# Side-chain swaps in a minibinder against endo-1,4-beta-xylanase Z

The target was bacterial endo-1,4-beta-xylanase Z, possibly a single domain of it. The site combined helices and loops bearing charged, polar and aromatic side chains, and the binder was a helical protein of 77 residues.

Target sequence: MPKSWLWLPLITLAIPNLLLAQSSQVQDVVTMQSDILGGERNYAVYLPPGYDSSKRSYPVLYLLHGSGDDQSGWIQFGEVQHIADQAIANGTATSLVIIMPDGDTGRKGYFNDIRGDWRYEDFFFEELMPHVEMKYRIRQEKRYRAIAGLSMGGGGTLMYALHHPELFSAACPLSASTGPLTLEDAKRRYTRSSRRGDSATESQEPLSDQQIEDYFQQHSAVELVNQLPDDQRESVRWFIDCGDDDFLYEGNSMLHIAMRKKQIPHEYRVREGAHNWTYWRQSLPNVLEFVSQSFHQH

Starting binder: MDEEVQEIIEKLLYEVEGEDEEAEEELRRLFSSFMKAYRAGDYEKAKEILREMLRMFEEFVEDDEKYSKKFREKVEE

Predicted structure:
């Protein structure tokens, strides 16, 4: 007479209910106001398992989407909840909060615009970061703050960590847009501007050579690496990742060469793959492991 | 829509980015609208937007090619 069979249904029912109470959470659309950008901005949040049942503060990963997406891109196409849950459960990542802002890549994206009429980088550091780090239980120290992103978001990752190395312990640009490679490239972009957009006529005055050169110096990843002060060489841990068939291969290869020449420690990963979510879903576990190493120790 | 279509669009946007700020800005807005329609399951609207984007890419490439040829001719003078 098997005694154990009478109790198996009750144990099975209790275990699933307990596991559901400890599940991670995704908030697909959280809204905030921006004085700098003039209106509402959206972001998404991943909260690790046990967030509601703990008073702990967590490390943060800012995770930037690419062109055409919004704050939900990493959730829907990147499968961030599933991948982060698995990484935490198998011990390759620490529990963390992930912030996925809408970069408005359908407008001008993550940078302060050369003409000064779109100041997203200022919004990120002056409004978004303080807002989310106060709203959620986040450790507000450099050691516990990392950034990653793909394509245009890889470019945002590069610019933010190169402009503000004191704010991040790790940066993981994936298939990154590295900005103009040469001043000639920057000049070509801004001296051939179309005049189709009449709504911004006051901002359509020709850009001076000095304006373009200044912008290039602040938005070319290779140029920023070349300018990096010697005492900042090891401030940020770098994970540079780009597929061998990705059309952005040149800029990422040149970034690697520049970092080698400047003796900036970094990982440089070139896997088989192209500019797509299949590649980036495979990269995300590596990103989570890499940034978690900084959160545990520097 | 599969990842090949998104990759092709992003490659074309990258090529436009190097040549014309305003054209890139308009095409990026259309791409965002395409993705929103696609996520909402409005595939007829998504197809309509995609056709508009491709039409604009073709017009831009033609205009850019003409401009590049004009510049080269002046240098050779």
């Amino acid at each position: 007479m098997p005694k154990s069979w009478l109790w198996l249904p009750l144990i099975t029912l209790a275990i699933p209910n307990l596991l559901l109470a400890q599940s991670s959470q995704v908030q697909d659309v959280v809204t905030m106001q921006s004085d700098i950008l003039g209106g509402e901005r959206n972001y998404a949040v991943y909260l690790p398992p046990g967030y509601d049942s703990s008073k702990r503060s967590y490390p943060v990963l800012y995770l930037l989407h690419g062109s055409g997406d919004d704050q939900s891109g990493w959730i829907q196409f990147g499968e961030v909840q599933h991948i982060a849950d698995q990484a935490i459960a198998n011990g390759t990542a620490t529990s963390l909060v992930i912030i996925m802002p809408d970069g408005d890549t359908g407008r001008k994206g993550y940078f302060n615009d050369i003409r000064g009429d779109w100041r997203y980088e200022d919004f990120f550091f002056e409004e978004l970061m303080p807002h989310v780090e106060m709203k959620y239980r986040i450790r507000q120290e450099k050691r516990y703050r990392a950034i990653a992103g793909l394509s245009m978001g890889g470019g945002g990752t590069l610019m933010y960590a190169l402009h503000h190395p004191e704010l991040f312990s790790a940066a993981c640009p994936l298939s990154a847009s590295t900005g103009p490679l040469t001043l000639e490239d920057a000049k070509r972009r801004y001296t051939r501007s179309s005049r189709r957009g009449d709504s911004a006529t006051e901002s359509q005055e020709p850009l001076s050579d000095q304006q373009i050169e200044d912008y290039f110096q602040q938005h070319s990843a290779v140029e920023l690496v070349n300018q990096l002060p010697d005492d900042q060489r090891e401030s940020v841990r770098w994970f540079i990742d780009c597929g061998d068939d990705d059309f952005l291969y040149e800029g990422n290869s040149m970034l690697h060469i520049a970092m080698r020449k400047k003796q900036i420690p970094h990982e440089y990963r070139v896997r088989e793959g192209a500019h797509n979510w299949t590649y980036w879903r495979q990269s995300l576990p590596n990103v989570l492991e890499f940034v978690s190493q900084s959160f545990h120790q520097h | 829509m599969d990842e090949e279509v998104q990759e092709i669009i992003e490659k074309l946007l990258y090529e436009v980015e190097g040549e014309d700020e305003e054209a890139e800005e308009e095409l990026r807005r259309l791409f965002s609208s395409f993705m929103k329609a696609y996520r909402a399951g409005d595939y007829e609207k998504a197809k309509e937007i995609l056709r508009e984007m491709l039409r604009m890419f073709e017009e831009f490439v033609e205009d850019d090619e003409k401009y590049s040829k004009k510049f080269r001719e002046k240098v050779e003078e």

All structures and binding outcomes here were computed by a prediction model, and none was measured. Each design applied swaps to the current lead, the best binder so far, and was compared with it. Swapped residues always belong to the binder.

## Design 1: E10K, Y14Q, E26Q, R39G

E10K, Y14Q, E26Q and R39G were predicted to be strongly deleterious, leaving no reliable binding pose. In helix 1, E10 had hydrogen-bonded to target S151 and H275, and Y14 had rested against target F247 and L248. In helix 2, R39 had formed salt bridges with target D69 and D70, while E26 only grazed the target. Charge reversal, loss of the ring or loss of the bridges could each have contributed.

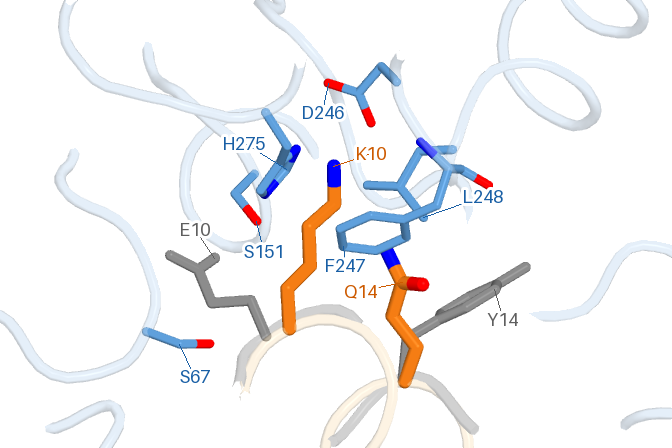
E10K and Y14Q overlaid on the earlier pose near target S151, F247, L248 and H275, with old side chains gray, new ones orange and target residues blue. Dashes in these pictures mark polar contacts in a single prediction; some don't hold up in repeat predictions, and the text doesn't count them.

## Design 2: R55P

R55P had a positive predicted effect and became the current lead. Neither residue at this helix 3 position touched the target consistently. Elsewhere, binder M1 gained packing against target F77 and binder Q6 a hydrogen bond to target W277, while binder E21 no longer lay near the like-charged target D113. Proline usually disrupts helices, and any benefit was presumably indirect.

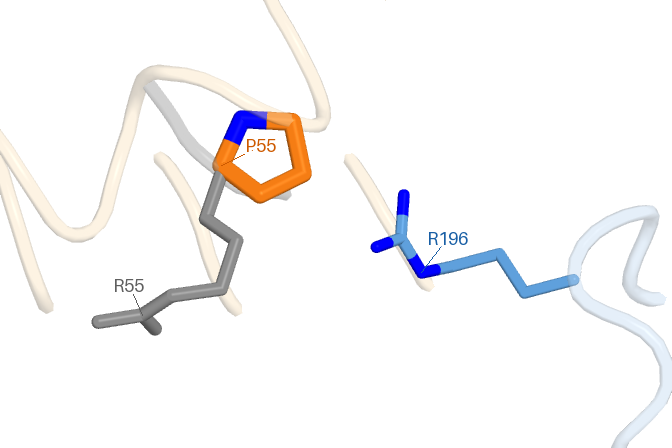
R55P with target R196.

## Design 3: E17S, E21Y, R28Q, R39K

The design with E17S, E21Y, R28Q and R39K was superior by the score and took over as lead. S17 in helix 1 exchanged a salt bridge with target R189 for a backbone hydrogen bond. In helix 2, Y21 gave up a bridge to target R115 but lay against target R189 and Y190 and hydrogen-bonded to target D113, a plausible fit for a ring with a polar tip. Q28 lost a hydrogen bond to the target T105 backbone but stayed against target G106. K39 kept the bridges to target D69 and D70 and added a hydrogen bond to target S72. No single swap could be credited.

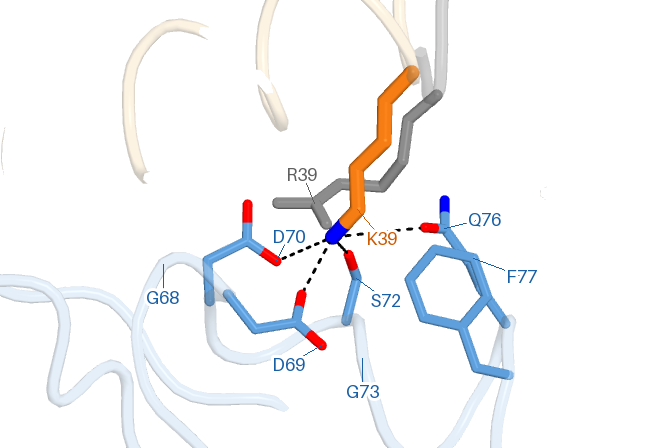
R39K with target D69, D70, S72, Q76 and F77.

## Design 4: E22Q, M35S, K39R, F60W

E22Q, M35S, K39R and F60W had a strongly negative predicted effect, and the model could not place the binder with confidence. In helix 2, E22 had paired with target R192 and M35 had covered target G68 and F77. F60 in helix 3 had leaned on target R195. Earlier leads carried R39, so the lost charge, the smaller serine or the bulkier tryptophan seemed likelier causes.

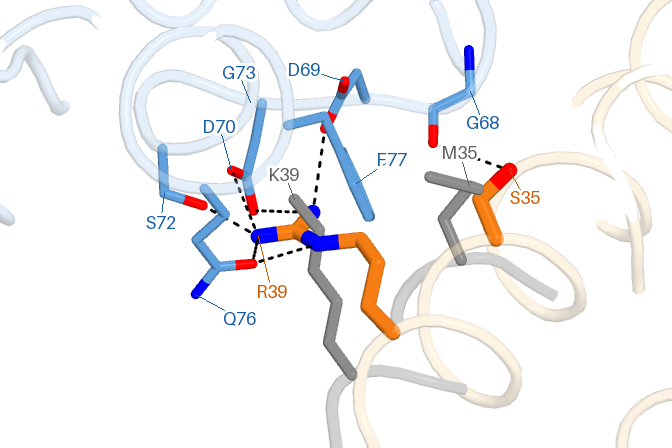
K39R and M35S with target G68, D69, D70 and F77.

## Design 5: E59M

E59M was predicted to be neutral, and the lead was unchanged. The helix 3 glutamate had formed a salt bridge with target R195, whereas methionine only brushed target R196. That bridge appeared dispensable, although new packing elsewhere, including binder E19 against target R188, may have compensated.

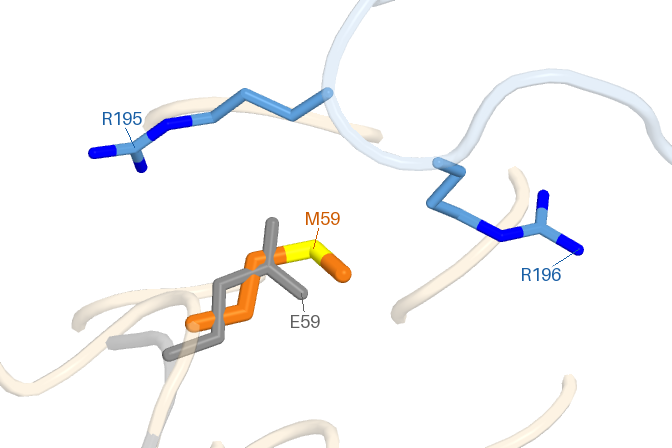
E59M with target R195 and R196.

## Design 6: E25T

E25T was far inferior by the score and yielded no dependable pose. E25 in helix 2 had lain against target R107, close to the like-charged D113. Removing the acid might have eased repulsion, but the outcome suggested that its length and charge suited the neighboring arginine. Threonine also favors helices less.

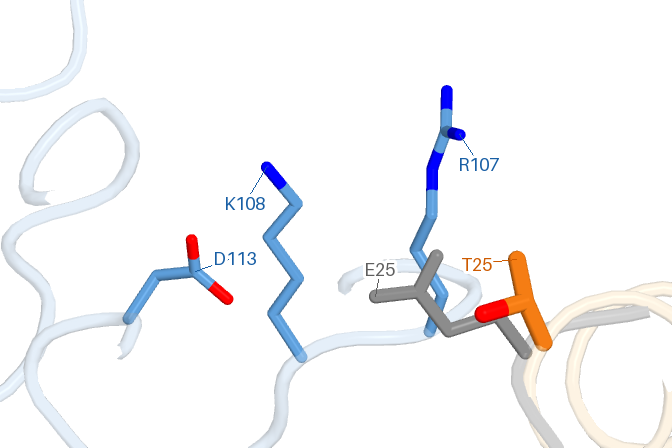
E25T overlaid on the earlier pose near target R107, K108 and D113.

## Design 7: M1L, Y14F, E22Y, K39I

For M1L, Y14F, E22Y and K39I, the predicted effect was strongly negative, with no credible pose. Binder M1 had made no stable contact in the lead, and F14 retained the ring that had met target F247 and L248. The other swaps removed charges paired with target R192, D69 and D70, a plausible but unisolated cause.

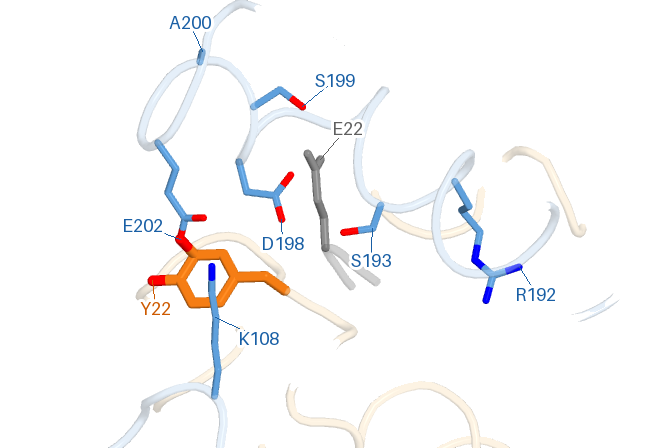
E22Y with target K108, R192 and S193.

## Design 8: Q6L, E19V, R29M

Q6L, E19V and R29M were predicted to be highly deleterious, and the pose became uncertain. In helix 1, Q6 had hydrogen-bonded to target W277, and E19 had bridged target R188 and R195. R29 in helix 2 had scarcely reached target G106. The nonpolar replacements could form neither the hydrogen bond nor the bridges, which may explain the decline.

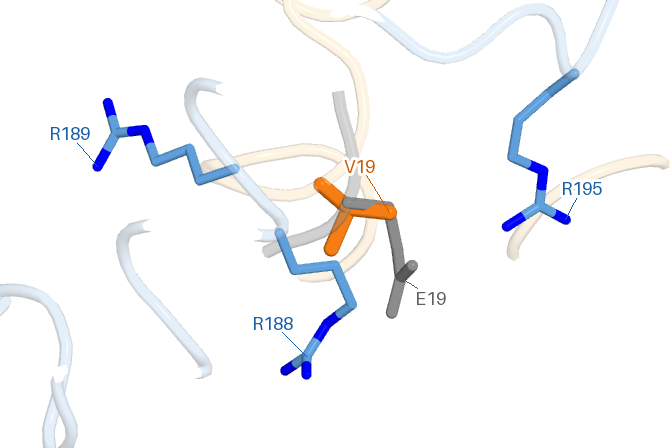
E19V overlaid on the earlier pose near target R188, R189 and R195.

## Design 9: S17Y

S17Y proved far inferior by the score, with no trustworthy pose. Binder S17 had bonded to target R189 through the backbone, which tyrosine could in principle also do, so the contacts did not explain the result. Both glutamate and serine had been accommodated here, hinting that the bulky ring was the difficulty.

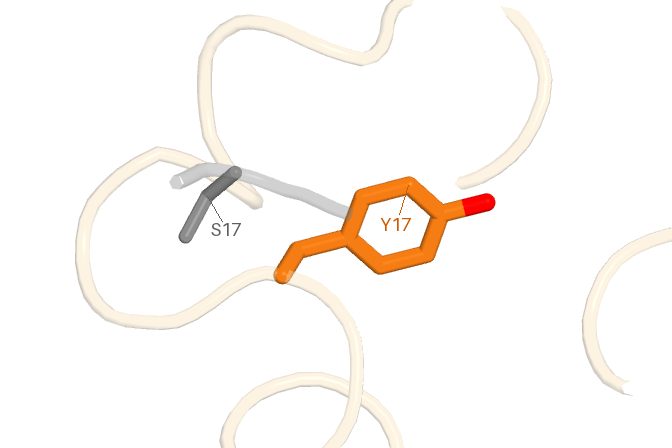
S17Y overlaid on the earlier pose, with no target residue close enough to draw.

## Design 10: E7I, E25K

The predicted effect of E7I with E25K was sharply negative. In helix 1, I7 lay against target A274 and N276 but lacked the glutamate's hydrogen bond to N276. K25 lost steady contact with the target, perhaps repelled by target R107. Binder E3, Q6 and K39 also lost hydrogen bonds, suggesting a wider loosening.

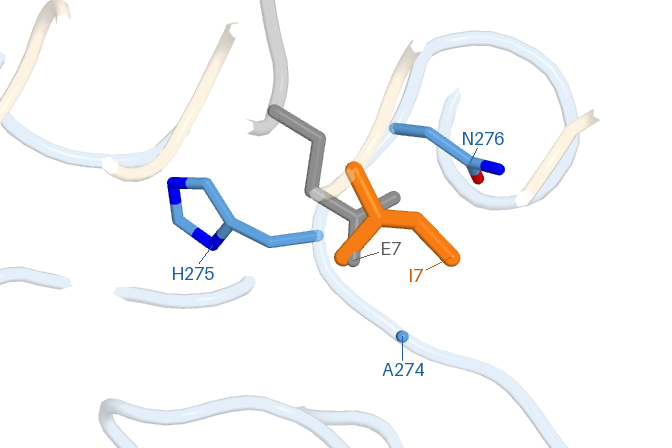
E7I with target A274, H275 and N276.

## Design 11: E7I, E10I, K39R, E59K

Together, E7I, E10I, K39R and E59K were predicted to be very deleterious. I7 made only glancing contact. I10 sat against target F247 and H275 but could not hydrogen-bond to S151 or H275, and binder E3 lost its hold on target W277 and T278. R39 kept its salt bridges, while K59 put positive charge beside target R196. Nonpolar packing probably substituted poorly for the polar contacts of helix 1.

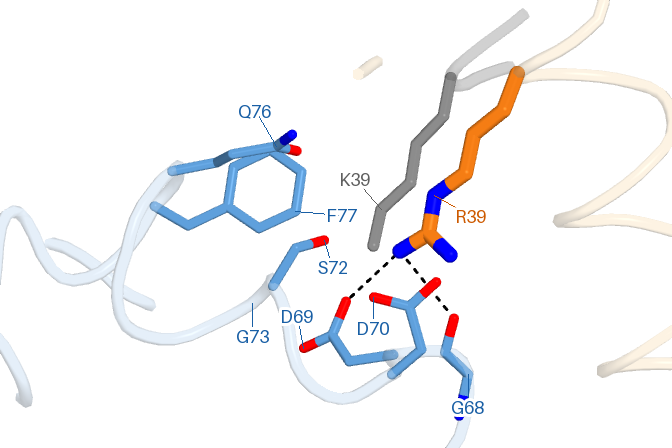
K39R with target D69, D70, S72, Q76 and F77.

## Design 12: K11I, E24Q, E25W, R29Q

K11I, E24Q, E25W and R29Q gave a design much inferior by the score and without a convincing pose. Binder K11 had rested on target F247, E24 had paired with target R189, and E25 had lain along target R107, while R29 made little contact. Removing acids beside these arginines may have been costly, consistent with E25T.

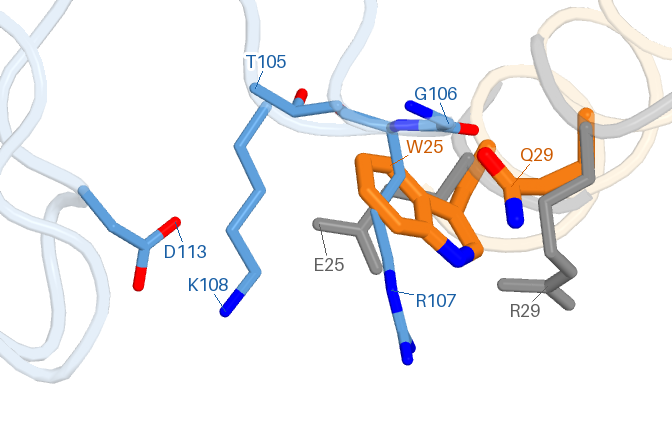
E25W and R29Q overlaid on the earlier pose near target G106, R107, K108 and D113.

## Design 13: S32Y

S32Y had a large negative predicted effect, and no reliable pose remained. The helix 2 serine had hydrogen-bonded to target D104. Tyrosine also has a hydroxyl, but its ring probably held that group too far out and crowded the target loop.

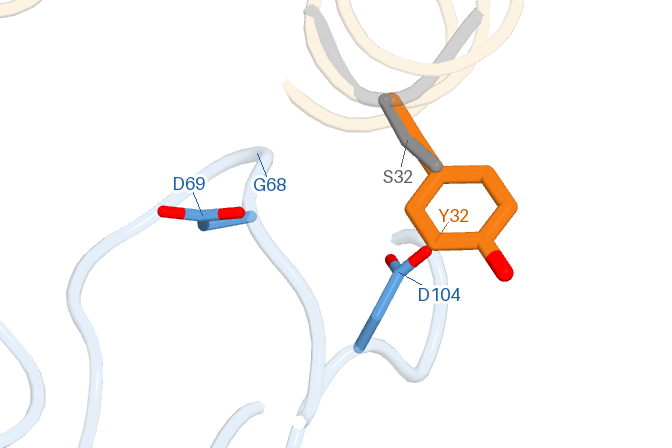
S32Y overlaid on the earlier pose near target G68, D69 and D104.

## Design 14: G18L, K66E, E77S

G18L, K66E and E77S were predicted to be beneficial and were carried forward. L18 preserved the backbone hydrogen bond to target R188, and leucine may have steadied helix 1 better than glycine. Positions 66 in helix 4 and 77 at the binder's end had no lasting target contact. Elsewhere, binder D20 and E22 gained salt bridges with target R195 and R115, respectively, and binder Q28 hydrogen-bonded to target S67. Which swap mattered was unresolved.

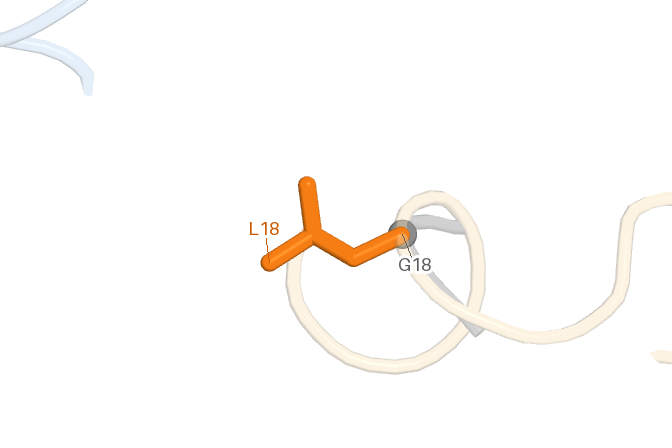
G18L, with no target residue close enough to draw.

## Design 15: Q6M, E52K

The predicted effect of Q6M and E52K was neutral, so neither was kept. M6 lost the hydrogen bond to target W277, suggesting that it was not essential. Position 52 in helix 3 stayed clear of the target, and binder E59 switched its salt bridge from target R195 to R196.

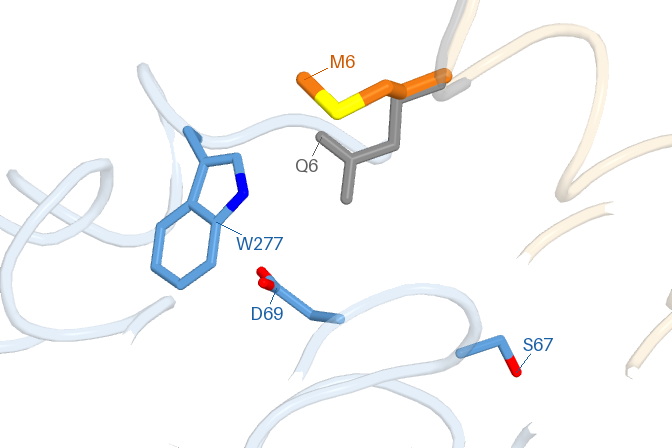
Q6M with target S67, D69 and W277.

## Design 16: E15L, S68L

E15L and S68L made the binder superior by the score, and it became the current lead. Neither position, in helices 1 and 4, contacted the target steadily before or after. Binder E10 gained packing against target F247, but the Q6 hydrogen bond and the bridges from binder D20 to target R195 and binder K39 to target D70 disappeared. These contacts did not explain the gain, which might reflect leucine stabilizing the fold.

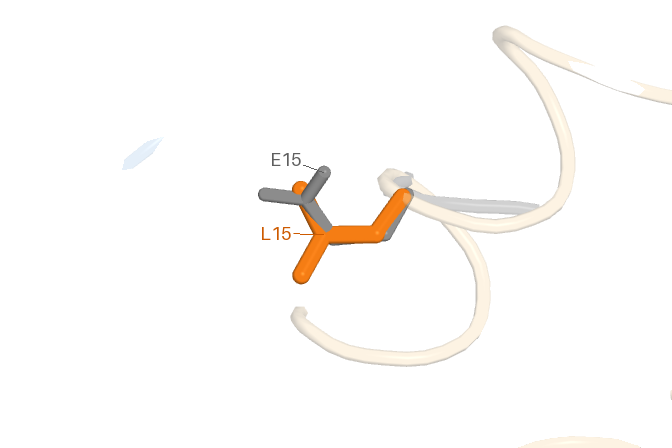
E15L, with no target residue close enough to draw.

## Design 17: K11Y, S32A

K11Y with S32A was predicted to be severely deleterious, and the pose shifted. Y11 lost the lysine's contact with target F247, A32 lost the serine's hydrogen bond to the target G106 backbone, and binder E3 lost contacts with target N276, W277 and T278. Taken with S32Y, this suggested a need for a small hydroxyl side chain, although K11Y could also have been responsible.

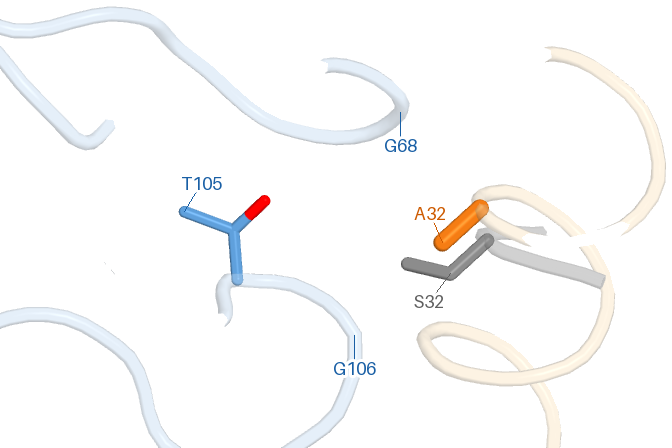
S32A with target G68, T105 and G106.

## The final design

Design 16 was the best overall, far superior to the start by the score and with a confidently predicted interface. It carried E15L, E17S, G18L, E21Y, R28Q, R39K, R55P, K66E, S68L and E77S.

Final binder: MDEEVQEIIEKLLYLVSLEDYEAEEELQRLFSSFMKAYKAGDYEKAKEILREMLPMFEEFVEDDEEYLKKFREKVES

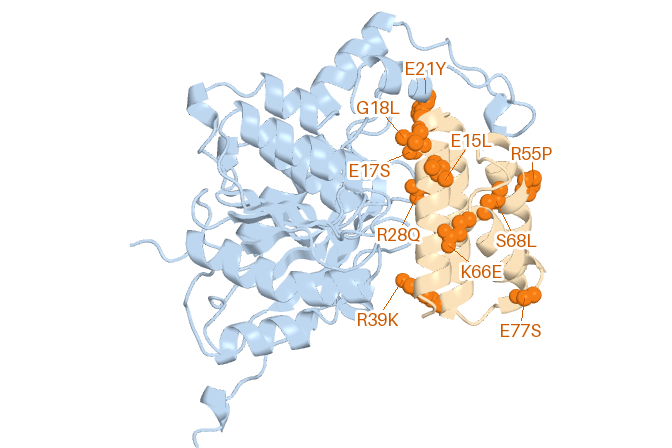
The final complex, with the target pale blue, the binder pale orange and side chains that differ from the start as orange spheres.

## What the predictions favored

Binder helices 1 and 2 carried most of the modelled interface. In helix 1, the predictions favored an acid at position 3 for target T278 and R281, and another at 10 for target S151 and H275. Binder K11 and aromatic Y14 covered target F247.

The target's basic stretch suited acids at binder positions 19, 20, 22, 24 and 25, facing target R188, R196, R115, R189 and K108, respectively, with binder Y21 against target R189 and Y190. Further along helix 2, the predictions favored Q28 and a small S32 for hydrogen bonds, F31 and M35 for packing around target G68, and lysine or arginine at 39 near target F77, although that residue's salt bridges did not persist.

Many of these preferences were inferred from combined swaps or retained contacts. The clearest changes to avoid were tyrosine at binder position 17 or 32 and threonine at 25. More tentatively, the predictions disfavored replacing the acids at 7, 10 and 19 with nonpolar residues.